# Antibody Fv variants against a Microgenomates plasmid stabilization protein

The target was a plasmid stabilization protein from the Microgenomates group, possibly a single domain of it.

Target sequence: MTYQIFYVESVLEDIQRLDNVTKKRLKKKIEIYIKNPLRYASKLISPSLGTYRWRIGNYRVVFDLKDKQVIILKIKHRREIYR

Starting Fv: VH: QVQLVQSGAEVKKPGSSVKVSCKASGGTLSNYIVGWVRQAPGQGLEWVGSVLVVFDSPNYARKFQGRVTITADKSSNIAYMELTSLRFEDTAVYYCARSIRYGRGGSSVVSPHSFGVWGQGTTVTVSS VL: QSALTQPPSASGSPGQSVTISCTGTYNDIGLYNYVSWYQQHAGKVPKLMIFEVSRRPSGVPDRFSGSKSGNTASLTVSGLQAEDEADYYCSSYDSSRNELVFGGGTKLTVL

The site spanned a strand surface, including target Gln4, Phe6 and Tyr7, and a helical face, including Glu9, Ile15, Lys23 and Lys27. Numbering is sequential within each chain. All structures and binding effects described here were computed, not measured. Each variant was built on, and compared with, the best design so far, called the incumbent.

## Light-chain Tyr34Phe

Tyr34, in CDR-L1, lay against target Gln4 and Phe6. The modelled interface improved, and the mutation was kept. Phenylalanine retained both contacts, suggesting that the hydroxyl was dispensable. Elsewhere, heavy-chain His113 gained a hydrogen bond to target Gln4 and heavy-chain Val110 lost its backbone bond to target Tyr7, so the cause was unclear.

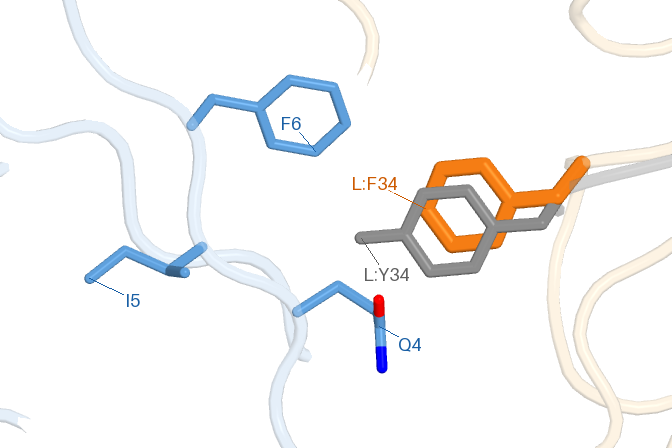
Light-chain Tyr34Phe beside target Gln4, Ile5 and Phe6, with the old side chain gray, the new one orange and target residues blue. Only one of the repeated predictions is pictured each time, with dashes for its possible hydrogen bonds; the text counts only contacts that most of the models share.

## Light-chain Phe34Gln

The newly installed Phe34 rested on target Gln4 and Phe6. Glutamine was predicted to be neutral, and phenylalanine stayed. The amide only grazed those residues and target Gln69, so ring packing here appeared inessential.

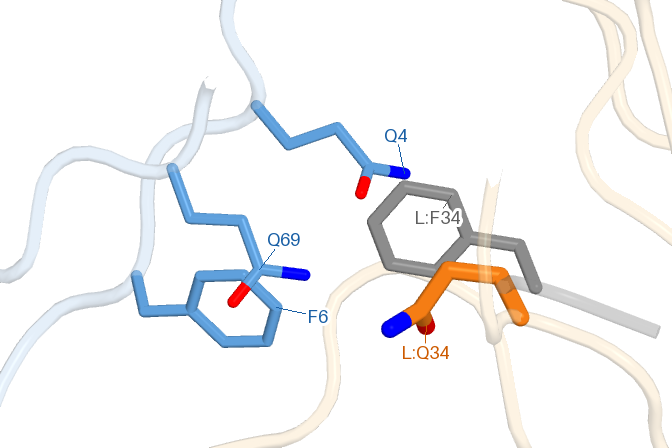
Light-chain Phe34Gln with target Gln4, Phe6 and Gln69.

## Heavy-chain Arg104Asp + heavy-chain Pro112Phe + light-chain Tyr32His

In CDR-H3, Arg104 and Pro112 both touched target Phe6, and Arg104 hydrogen-bonded to target Gln69. Tyr32, in CDR-L1, bonded to the backbone of target Thr2 and contacted Gln4 and Lys68. The calculation strongly disfavored the combination, which was discarded. No reliable binding geometry emerged. Disturbing two neighbours of target Phe6 may have mattered, but no single mutation could be blamed.

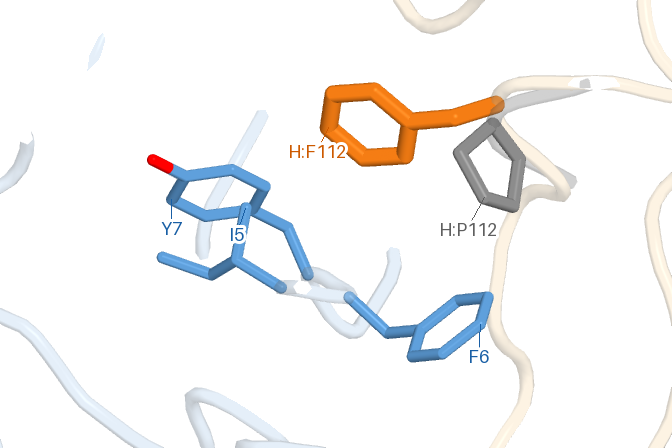
Heavy-chain Pro112Phe with target Ile5, Phe6 and Tyr7.

## Heavy-chain Leu52Val

Leu52, in CDR-H2, leaned on target Tyr7. Predicted affinity was lower, so leucine remained. Valine made no consistent target contact, probably because it was too short to reach the ring.

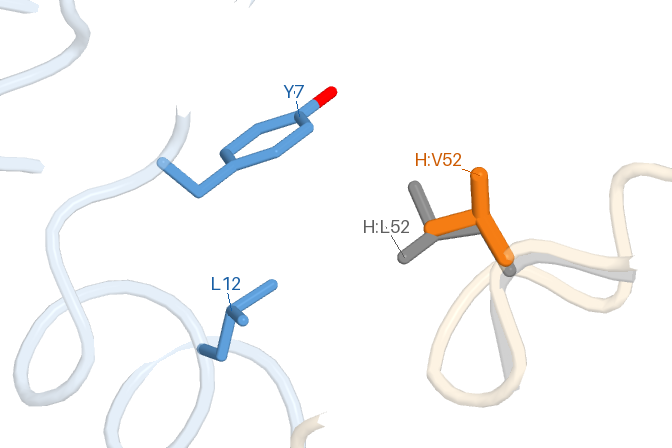
Heavy-chain Leu52Val with target Tyr7 and Leu12.

## Heavy-chain Asp56Ser

The backbone of Asp56, in CDR-H2, hydrogen-bonded to target Lys27. The modelled interface was essentially unchanged, and the incumbent stood. Serine merely brushed that lysine, implying that neither the bond nor the negative charge contributed much.

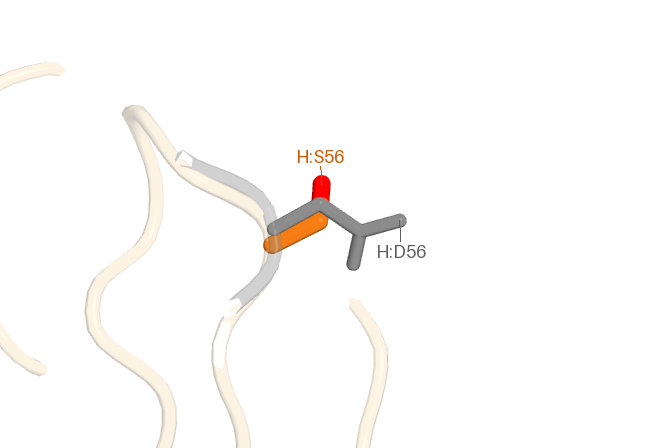
Heavy-chain Asp56Ser, with no target residue near enough to draw.

## Heavy-chain Phe55Leu + Ser107Arg + Val110His

Phe55, in CDR-H2, nestled among target Tyr7, Ile15, Lys23, Leu26, Lys27 and Ile30. In CDR-H3, Ser107 skimmed target Val8 and Val110 contacted target Leu12. Together the mutations were predicted to be beneficial, and all three entered the incumbent.

Leu55 covered less surface, contacting target Ile15 and Lys23, while the long Arg107 side chain reached target Val8 and Leu73. His110 kept the Leu12 contact and hydrogen-bonded to target Glu9, as heavy-chain Asn31 now also did, although heavy-chain Ser108 lost one bond to it. The added packing and new partners for the carboxylate plausibly helped, but individual contributions were unresolved.

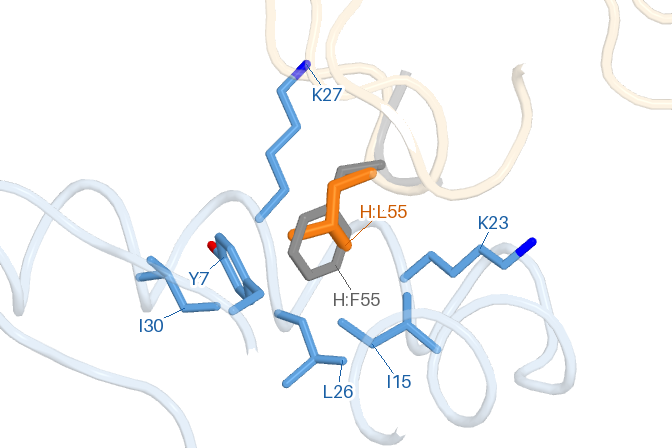
Heavy-chain Phe55Leu with target Tyr7, Ile15, Lys23, Leu26, Lys27 and Ile30.

## Light-chain Tyr93Asp

Tyr93, in CDR-L3, both packed against and hydrogen-bonded to target Gln4. The modelled interface deteriorated, and tyrosine was retained. Aspartate still touched the glutamine but lost the bond. Placing a short, charged side chain at this contact may have carried a desolvation cost.

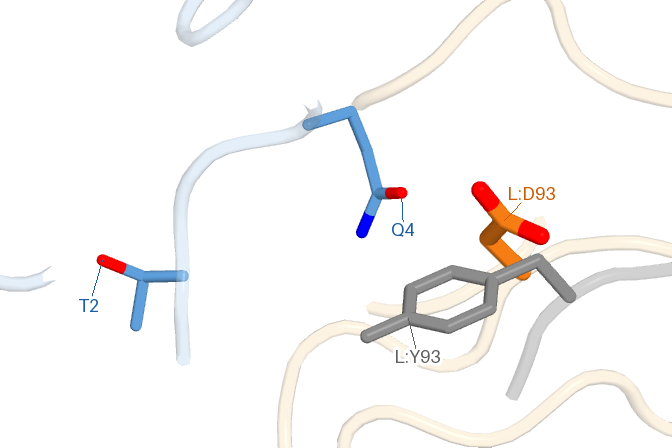
Light-chain Tyr93Asp with target Thr2 and Gln4.

## Heavy-chain Asp56Glu + heavy-chain Ser108Lys + light-chain Tyr93Asp

Asp56 and the CDR-H3 residue Ser108 used their backbones to bond to target Lys27 and Glu9, respectively, while Tyr93 engaged target Gln4. This variant was disfavored by the calculation and dropped. Both backbone bonds survived, and Asp93 hydrogen-bonded to target Gln4, but heavy-chain Asn31 lost its bond to target Glu9. Tyr93Asp, already unfavorable alone, could have accounted for the result.

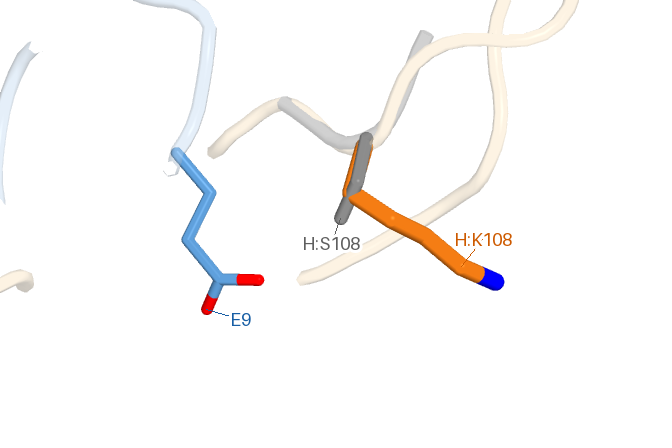
Heavy-chain Ser108Lys with target Glu9.

## Light-chain Tyr32Phe

Tyr32 hydrogen-bonded to the backbone of target Thr2 and lay against Gln4 and Lys68. Predicted affinity was higher, making this variant the incumbent. Phenylalanine gave up the bond, kept the packing and added target Gln69. Nonpolar contact with these long side chains was apparently worth more than the hydroxyl.

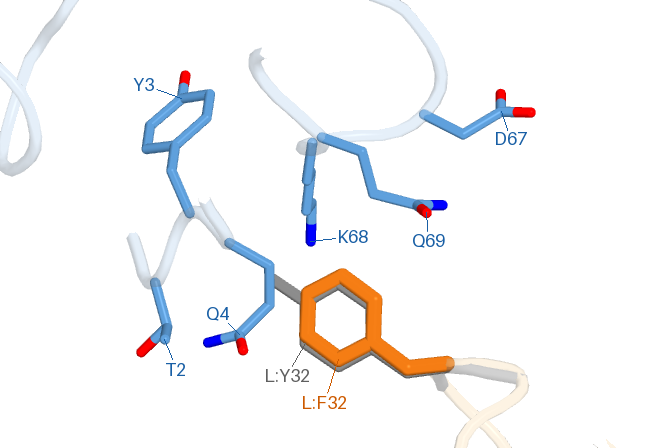
Light-chain Tyr32Phe with target Thr2, Tyr3, Gln4, Asp67, Lys68 and Gln69.

## Heavy-chain Leu55Glu

In this incumbent, Leu55 touched target Tyr7, Ile15, Lys23 and Lys27. Glutamate was predicted to be severely deleterious and was rejected. The complex could not be modelled with confidence. Despite their charge, the lysines probably offered their aliphatic stems to a hydrophobic patch unsuited to a carboxylate.

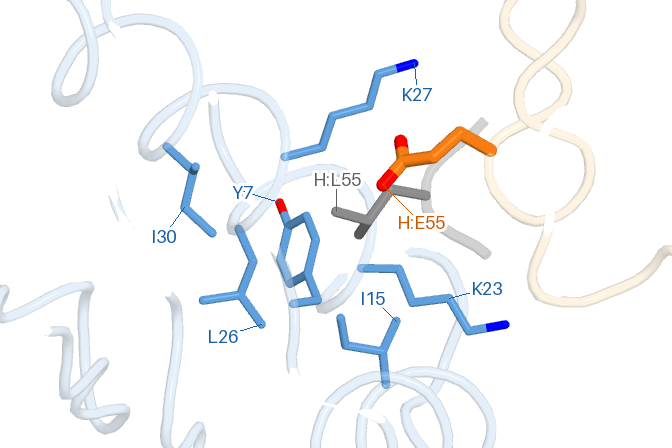
Heavy-chain Leu55Glu with target Tyr7, Ile15, Lys23, Leu26, Lys27 and Ile30.

## Heavy-chain Leu55Ile

Here isoleucine replaced the same leucine, which lay among target Tyr7, Ile15, Lys23 and Lys27. The modelled interface deteriorated, leaving leucine in place. Only the Lys27 contact remained, suggesting that branching close to the backbone fitted the patch poorly despite similar hydrophobicity.

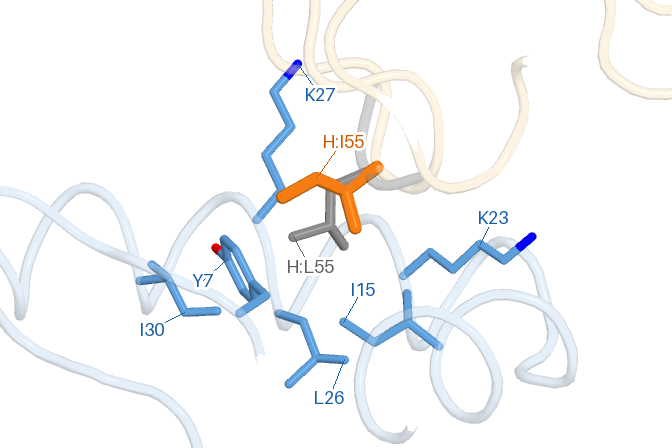
Heavy-chain Leu55Ile with target Tyr7, Ile15, Lys23, Leu26, Lys27 and Ile30.

## Light-chain Tyr93Leu

Tyr93 now contacted target Thr2 as well as packing against and bonding to Gln4. Predicted affinity was about the same, and the incumbent was unchanged. Leucine still touched target Gln4, which found a new hydrogen-bond partner in light-chain Asn98. Given the aspartate result, uncharged bulk seemed more important here than the tyrosine's own bond.

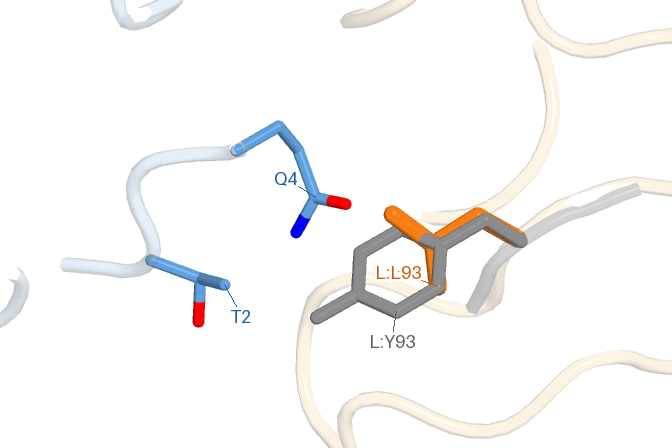
Light-chain Tyr93Leu with target Thr2 and Gln4.

## Heavy-chain Val109Ala

Val109, in CDR-H3, sat against target Tyr7 and Val8. Predicted affinity was much lower, so valine stayed. Alanine made only glancing contacts, and heavy-chain Asn31 and His110 both lost their hydrogen bonds to target Glu9. The valine probably anchored the loop and helped position the surrounding polar contacts.

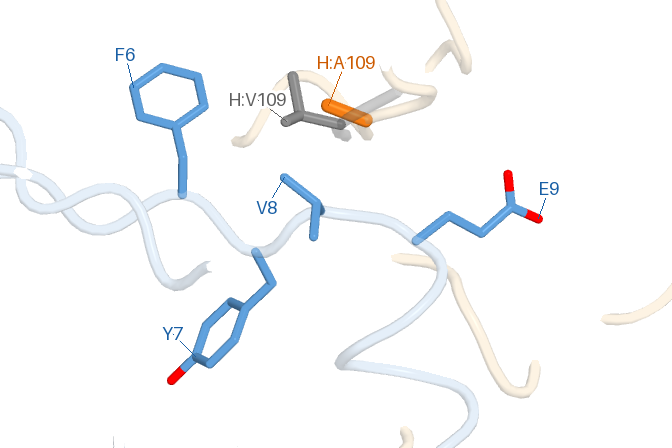
Heavy-chain Val109Ala with target Phe6, Tyr7, Val8 and Glu9.

## Heavy-chain Ser108Val

Ser108 formed a backbone-to-backbone hydrogen bond with target Glu9. The mutation was predicted to be neutral and was not adopted. Valine preserved that bond, which needs no particular side chain. Its added packing on target Glu9 perhaps offset the loss of heavy-chain Asn31's contacts there.

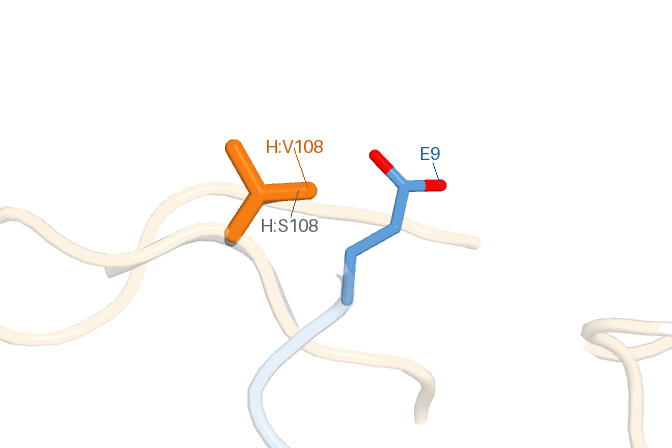
Heavy-chain Ser108Val with target Glu9.

## Heavy-chain Ser57Gly

Ser57, in CDR-H2, made only marginal contact with target Lys27 and Glu31. The calculation disfavored glycine, and serine was kept. Glycine still grazed target Lys27. The contacts did not explain the result, though a more flexible loop might.

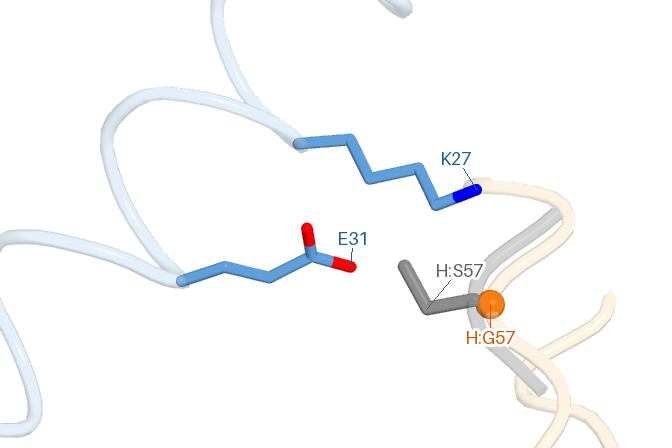
Heavy-chain Ser57Gly with target Lys27 and Glu31.

## Final design and target preferences

The best design carried heavy-chain Phe55Leu + Ser107Arg + Val110His and light-chain Tyr32Phe + Tyr34Phe. Its confidently modelled interface was greatly improved over the start.

Final Fv: VH: QVQLVQSGAEVKKPGSSVKVSCKASGGTLSNYIVGWVRQAPGQGLEWVGSVLVVLDSPNYARKFQGRVTITADKSSNIAYMELTSLRFEDTAVYYCARSIRYGRGGRSVHSPHSFGVWGQGTTVTVSS VL: QSALTQPPSASGSPGQSVTISCTGTYNDIGLFNFVSWYQQHAGKVPKLMIFEVSRRPSGVPDRFSGSKSGNTASLTVSGLQAEDEADYYCSSYDSSRNELVFGGGTKLTVL

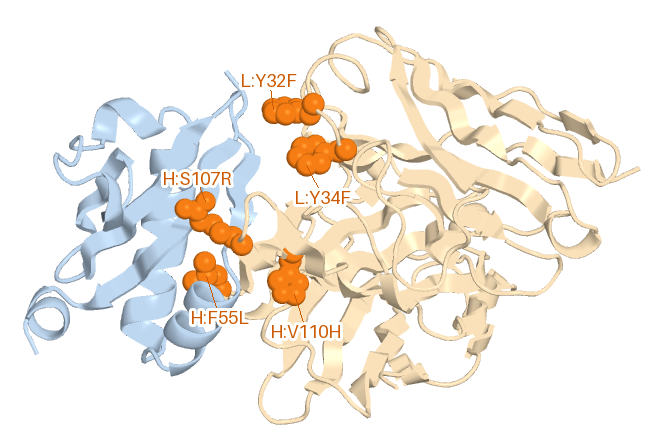
The final complex, with the target pale blue, the binder pale orange and side chains differing from the start as orange spheres.

The predictions favored well-fitting hydrophobic side chains around target Tyr7: leucine at heavy-chain 52 and 55, and valine at heavy-chain 109. Target Glu9 was met by heavy-chain Asn31, Arg101, His110 and the Ser108 backbone, while heavy-chain Arg107 formed a salt bridge with target Asp64, although none of these interactions was tested in isolation. Around target Gln4, the calculation preferred phenylalanine to tyrosine at light-chain 32 and 34, with glutamine also tolerated at 34, and accepted tyrosine or leucine at light-chain 93. Heavy-chain 56 and 108 each tolerated a substitution.

The predictions argued against shortening heavy-chain 52 or 109, isoleucine at heavy-chain 55, glycine at heavy-chain 57, and acidic residues at heavy-chain 55 or light-chain 93.